The target is an antibiotic biosynthesis monooxygenase from Actinomycetota.

Target sequence: MSKIAVLAKLTTVDGKRDDAVSAFAPMFDHVRANEAGTLVYALHKDQNDANVLWFYELYDGQDSLTAHSGSDTMKSLQLKGLLAGRPELTMLDPAAAKGLDF

Starting nanobody, numbered sequentially along its chain: QVQLQESGGGLVQAGGSLRLSCAAAGRTIELLFAGWFRQAPGKEREFVGTMFLSGKKTYYADSVKGRFIISRDNAKNTVYLQMNSLKPEDTAVYYCAALFFDWDDYFLTLYWGQGTQVTVSS

Folding the sequences together gives this model.
Amino acid sequence: MSKIAVLAKLTTVDGKRDDAVSAFAPMFDHVRANEAGTLVYALHKDQNDANVLWFYELYDGQDSLTAHSGSDTMKSLQLKGLLAGRPELTMLDPAAAKGLDF
Amino acid sequence: QVQLQESGGGLVQAGGSLRLSCAAAGRTIELLFAGWFRQAPGKEREFVGTMFLSGKKTYYADSVKGRFIISRDNAKNTVYLQMNSLKPEDTAVYYCAALFFDWDDYFLTLYWGQGTQVTVSS
């Protein structure tokens, strides 16, 4: 079963980036506790654009990506007023890594 | 709320073809990915194929690769699954799923259809 990586760019409303990071905390709790198939779930603040966050995500297959995207926790995140537009998702095929199993 | 409705299922002989449709109703929102999943009796729901809009990439389960084709009509907000060279083991309830950006919640929501039965006779 092929692993799937995702790079997601989130653009926040001016001054709301730290609030957006905090709003994802329940999702990290859920992933840590329940999503064995979410192998990496990592949020990063862009150094050059104060309104930009980056997720790097790694899934053990499409079923795990779908379970993550469709979780009740994801649906209930309190992000209203924090994001300035839709996330930009880039699907990636794992090729080589140090620190990850692929 | 977005409602997904599958259509196009039915009974077909092995070697035949079917085309499934998944239409989104409720509002015109940005579709981030759409896919097809299936569930045979007594089995867990399994991935069939997905399409991501940002990269225009499609991914298929090995069991259907080369036989099934996902396509999209953006104007009709509809995703299709063309199923060729059907086998009895393709018999299942087929579900569409679509990940939409929900402007009311300002984040992503995954919606599922109710399913459509595909039966492939030998």

All structures and outcomes described here are computed predictions, untested by experiment.

The first variant combines E30S, K57G and F101W in the nanobody. E30, in CDR1, forms a salt bridge with target R86; K57, in CDR2, has no lasting contact; and F101, in CDR3, rests against the target loop at G85, R86 and P87. Predicted affinity decreases sharply, and the starting design remains the incumbent. The variant cannot be placed reliably on the target, so its contacts cannot show which edit is responsible.

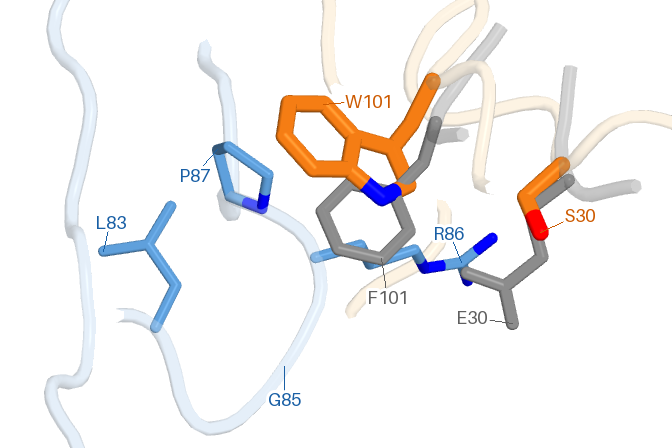
F101W and E30S are shown near target L83, G85, R86 and P87, with old side chains in gray, new ones in orange and target residues in blue. Here and below, any dashes link polar atoms that lie close in one sampled model; the discussion ignores those that don't recur across predictions.

The next variant carries G55N, K57G and L108F. Neither CDR2 residue has a steady partner, while L108, in CDR3, touches target P87. The variant scores above the incumbent and replaces it. In a shifted pose, N55 meets target T90 and hydrogen bonds to the backbone of M91, which G57 only grazes. F108 reaches target M74, L79, L83 and P87. Fuller coverage of this hydrophobic patch and the new bond to the strand may both contribute.

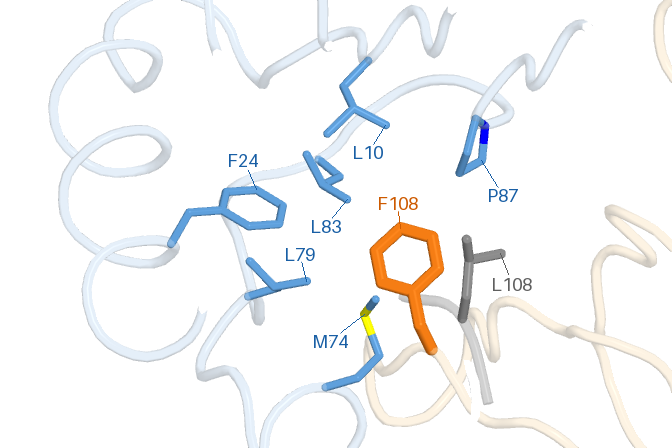
L108F is shown with target L10, F24, M74, L79, L83 and P87.

E30M, Y106N and T109Y follow. E30 still pairs with target R86, while in CDR3, Y106 lies against target L79 and K80, and T109 against K75. Predicted affinity is essentially unchanged, and the edits are not kept. N106 hydrogen bonds to the target backbone at G81, L82 and L83, but M30 touches R86 without a salt bridge and Y109 loses contact. Gains and losses may cancel.

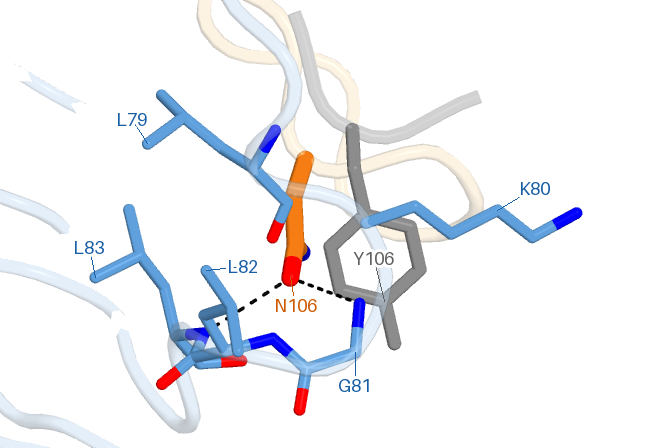
Y106N is shown beside the target loop from L79 to L83.

E30S is then tried alone, replacing the acidic partner of target R86. This variant is predicted to bind better and becomes the incumbent. S30 still touches R86; elsewhere, binder Y59 gains contact with target Q62, and framework W112 leaves target T66. The salt bridge appears dispensable, perhaps because an exposed charge pair scarcely repays the cost of shedding water.

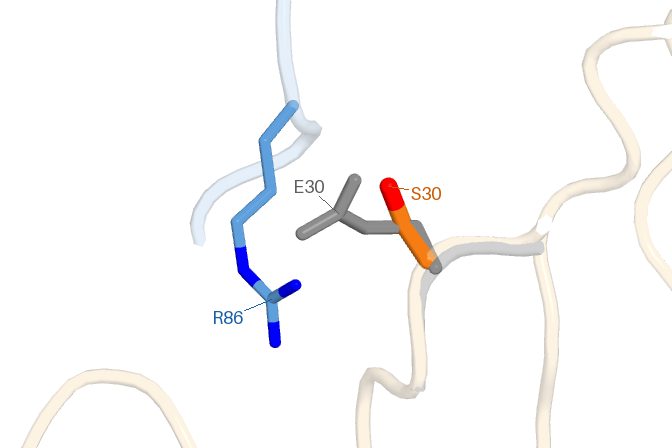
E30S is shown next to target R86.

Another variant introduces F33Y, F101W and L110F. F33, in CDR1, contacts target L65 and S69; F101 now touches target L83 and P87; and L110, in CDR3, sits over target G70. Predicted affinity decreases, so the incumbent stays. Y33 adds a hydrogen bond to target S69, and F110 covers T66, S69 and G70. W101 extends to target G85 and R86, while binder L31 loses its backbone bond to R86. Tryptophan crowding this loop is a plausible cause, since F101W also appears in the first variant, whose other edits have since been accepted.

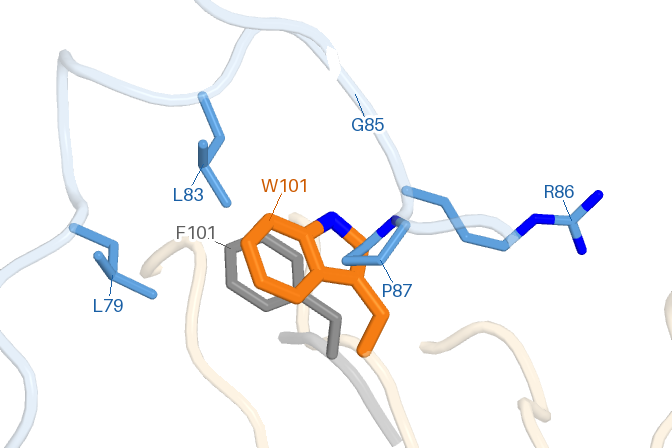
F101W is shown with target L79, L83, G85, R86 and P87.

F33Y returns with S54N and Y106Q. F33 lies against target L65 and S69; S54, in CDR2, touches target E88 and bonds to the backbone of L89; and Y106 contacts target L79 and K80. Predicted affinity increases, and all three edits are carried forward. Y33 hydrogen bonds to target S69, N54 to T90, and Q106 to the backbone of G81, L82 and L83, while binder D105 gains a salt bridge with target K80. An amide probably suits the loop's exposed backbone, although N106 makes the same bonds without a net gain, and no edit here is isolated.

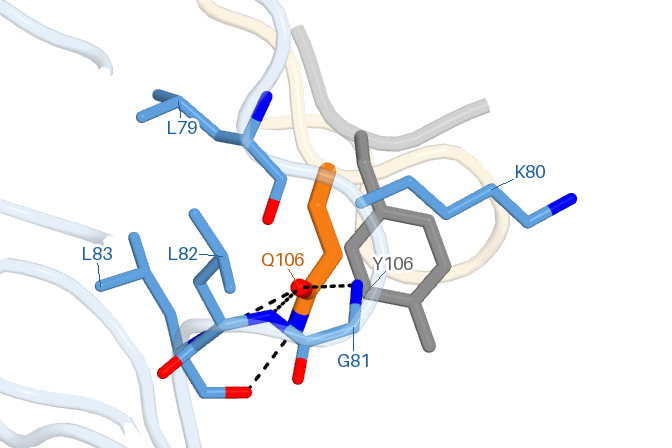
Y106Q is shown beside target L79, K80, G81, L82 and L83.

S30W, Y33L and N55F come next. S30 touches target R86, Y33 engages target L65 and S69, and N55 holds the target strand at T90 and M91. The variant scores far below the incumbent and is discarded. W30 reaches target G85 and R86, but L33 has no stable partner, and F55 lies on target L89 and T90 without the backbone bond. Losing polar anchors on both helix and strand likely outweighs the added hydrophobic surface.

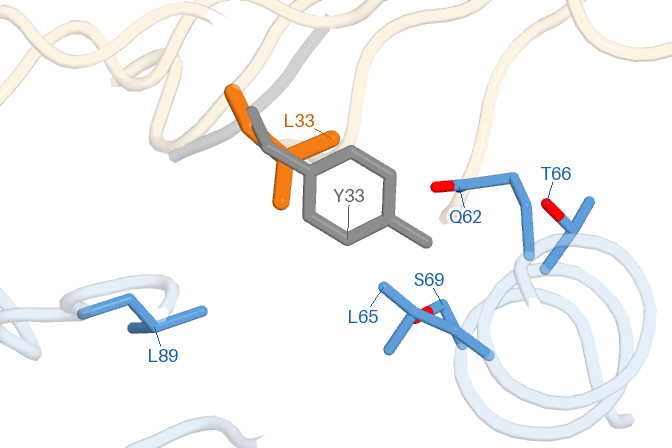
Y33L is shown with target Q62, L65, T66, S69 and L89.

The single edit L110F enlarges a residue that contacts target S69 and G70. The variant scores about level with the incumbent, which is retained. F110 additionally reaches target T66, but binder F37, T50 and L99 lose packing contacts along the same helix. The ring seems to redistribute contact more than add to it.

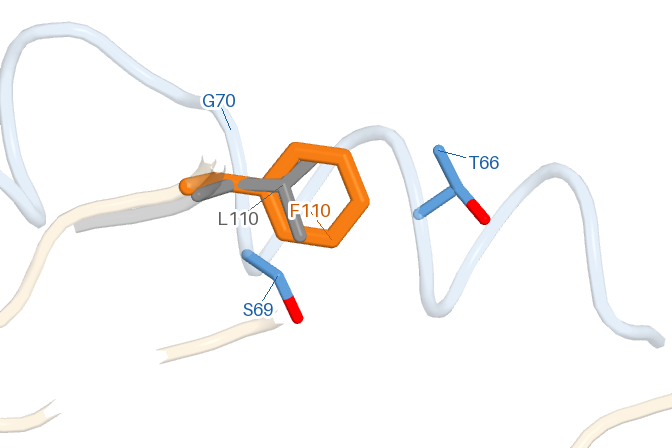
L110F is shown against target T66, S69 and G70.

F101L, Q106L and T109G all alter CDR3. F101 touches target L83 and P87, Q106 bonds to the target backbone from G81 to L83, and T109 meets target K75. The variant is predicted to bind much worse and is dropped. No dependable binding arrangement emerges. A leucine side chain cannot make glutamine's hydrogen bonds, but the lost ring at 101 or the flexibility of glycine could also matter.

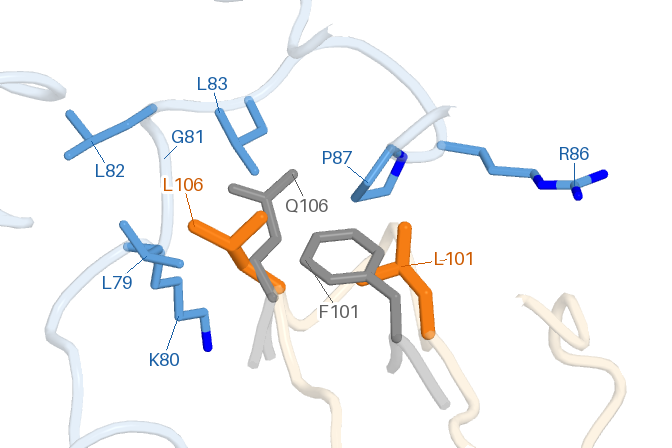
Q106L and F101L, overlaid on the earlier design's pose, are shown with target L79 to L83, R86 and P87.

Q106L is next combined with F52Y and F108L. Besides the loop-binding glutamine, these edits replace F52, which sits among target V6, L65, L89, T90 and M91, and F108, which covers target M74, L79 and P87. Predicted affinity decreases steeply, leaving the incumbent in place. The variant's position on the target is uncertain. Burying a hydroxyl in the largely nonpolar site around CDR2 position 52 might be costly, but that effect cannot be separated from the other edits.

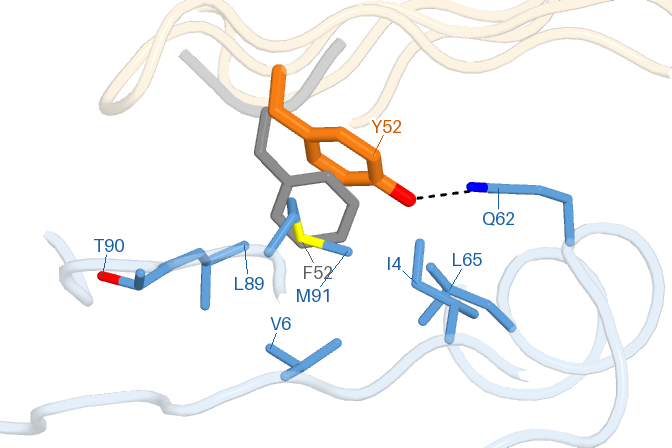
F52Y is shown among target I4, V6, Q62, L65, L89, T90 and M91.

Y33V, N55T and Q106D change residues that hydrogen bond, respectively, to target S69, the M91 backbone and the backbone from G81 to L83. This variant scores far below the incumbent and is set aside. It too lacks a reliable pose. Several anchors are probably weakened at once, and aspartate, unlike an amide, cannot donate a hydrogen bond to a backbone carbonyl.

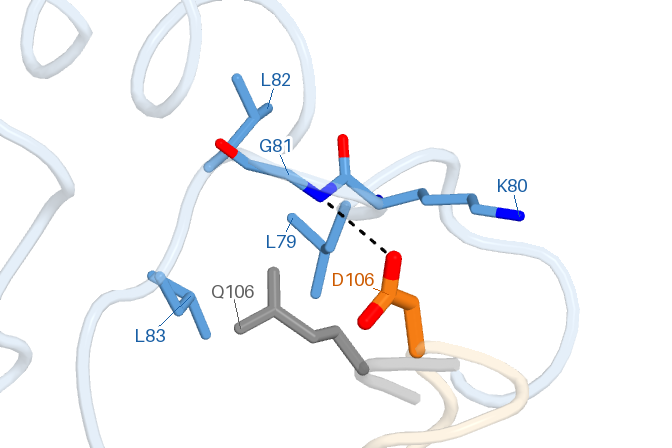
Q106D is shown beside target residues L79 to L83.

A further variant carries Y59P, L99W and Q106Y. Y59, in CDR2, contacts target M1, S2, I4, Q62 and M91 and bonds to the S2 backbone; L99, in CDR3, touches target S69; and Q106 holds the target loop. Predicted binding is much worse, and none of the edits is kept. W99 bonds to the target backbone at S69 and reaches M74 and L89, but P59 retains only target M91 and Y106 only K80. The losses at the target's N-terminus and loop plausibly exceed anything tryptophan adds.

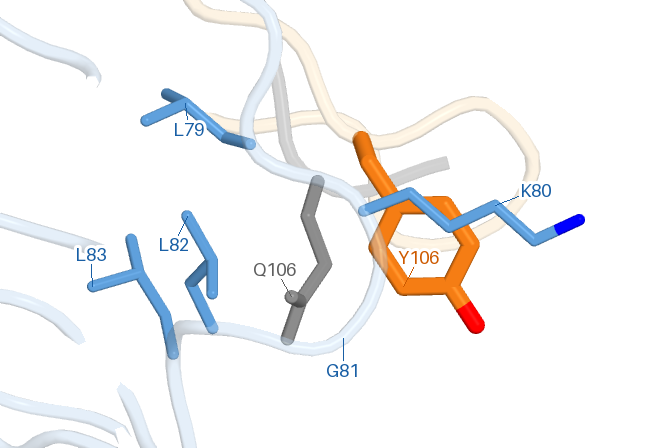
Q106Y is shown with target L79, K80, G81, L82 and L83.

F52L, L99V and L110V shorten three hydrophobic side chains. F52 spans target V6, L65 and L89 to M91, while L99 and L110 both touch the target helix at S69. There is a large decrease in predicted affinity, and the incumbent stands. Both valines keep contact with the helix, but L52 no longer reaches target V6 or L65, and binder Y33 loses its hold on S69. The smaller residues may underfill the interface between helix and strand.

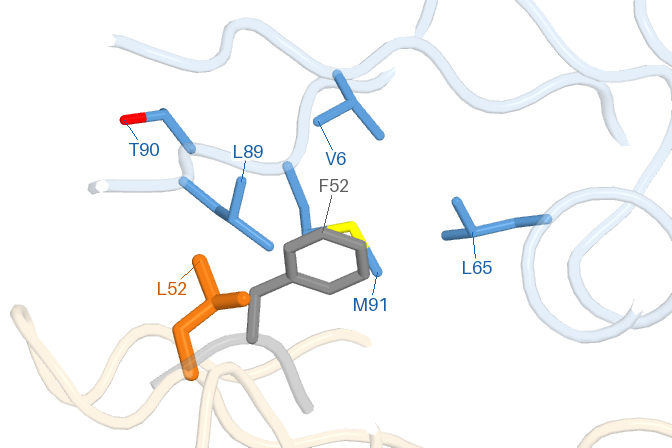
F52L is shown with target V6, L65, L89, T90 and M91.

Y33K alone replaces the tyrosine that lies against target L65 and S69 and bonds to the latter. The variant is predicted to bind far worse and is not adopted. K33 still hydrogen bonds to S69, but the ring's contacts vanish, as do the bonds from binder T50 to target Q62 and from binder Y59 to target S2. A hydrogen bond is apparently insufficient here: the aromatic ring probably seats the helix and steadies neighboring contacts.

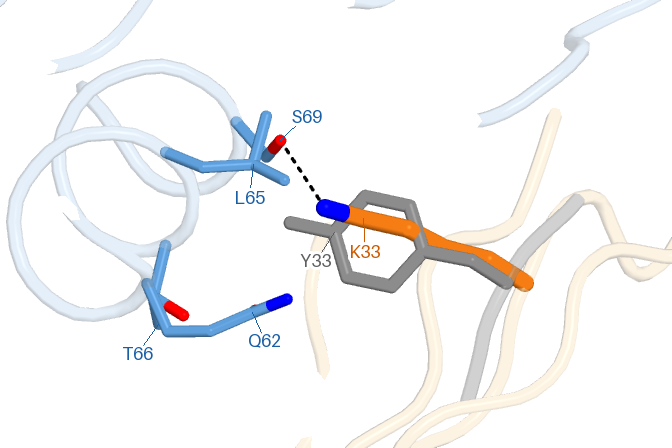
Y33K is shown near target Q62, L65, T66 and S69.

F52I, Y59A and F108L replace three aromatic residues: F52 in the site around target V6 and L65, Y59 at the target's N-terminus, and F108 on target M74, L79 and P87. The variant scores far below the incumbent, which is kept. I52 retains only target L89 and M91, A59 makes no steady contact, and L108 loses target L79. The hydrogen bonds from binder Y33 to target S69 and from T50 to Q62 also disappear. Reduced packing is the likely cause, though each ring's share is unknown.

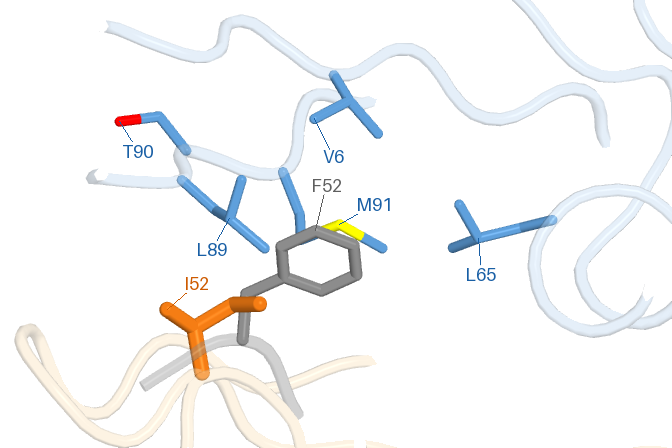
F52I is shown among target V6, L65, L89, T90 and M91.

K56G, F107K and L110F are tried together. K56, in CDR2, has no regular partner; F107, in CDR3, touches target K75; and L110 contacts target S69 and G70. Predicted affinity increases, and the variant becomes the incumbent. G56 remains out of contact, K107 hydrogen bonds to the target backbone at K75 and L77, and F110 again adds target T66, while the salt bridge from binder D105 to target K80 is lost. Since L110F alone changes little, the gain may come from lysine meeting carbonyls at the helix end, from greater backbone freedom at 56, or from the combination.

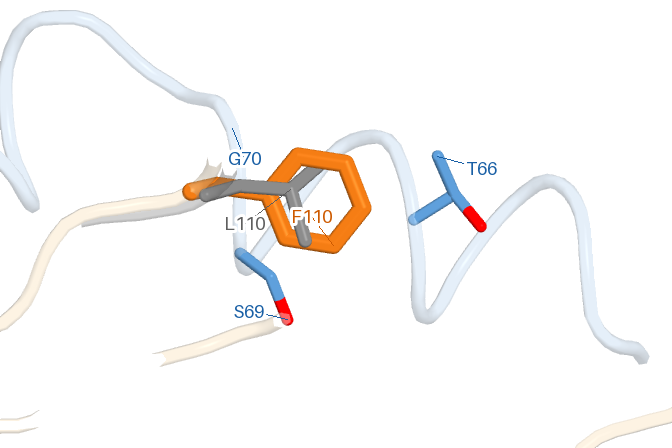
L110F is shown beside target T66, S69 and G70.

This variant is the best overall, carrying E30S, F33Y, S54N, G55N, K56G, K57G, Y106Q, F107K, L108F and L110F. It is predicted to bind far better than the starting nanobody, and its interface is modelled with confidence.

Final sequence: QVQLQESGGGLVQAGGSLRLSCAAAGRTISLLYAGWFRQAPGKEREFVGTMFLNNGGTYYADSVKGRFIISRDNAKNTVYLQMNSLKPEDTAVYYCAALFFDWDDQKFTFYWGQGTQVTVSS

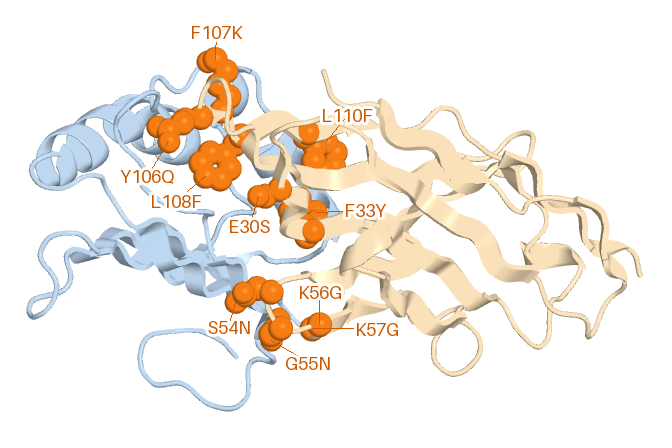
The whole final complex is shown with the target in pale blue, the binder in pale orange and the side chains that differ from the start as orange spheres.

Against this target, the predictions favor aromatic packing bordered by hydrogen bonds, many of them to the target's backbone. On the binder, Y33 suits the target helix at L65 and S69; F52 fills the site formed by target V6, L65, L89 and M91; Y59 covers the target's N-terminus; and F101 and F108 occupy the hydrophobic surface around target P87. Binder F37, F47 and T50 support these through target Q62. The favored polar residues are asparagines at 54 and 55 for target T90 and M91, glutamine at 106 for the target backbone from G81 to L83, and lysine at 107 for that of K75 and L77. Serine is preferred to glutamate at binder position 30, and position 110 accepts leucine or phenylalanine.

The predictions disfavor replacing the rings at 33, 52, 59 and 108 with nonaromatic residues, exchanging the amides at 55 and 106 for hydrophobic ones, placing an acid at 106, and enlarging F101 to tryptophan. Only E30S, Y33K and L110F are tested alone, so the other preferences remain inferences from edits made together.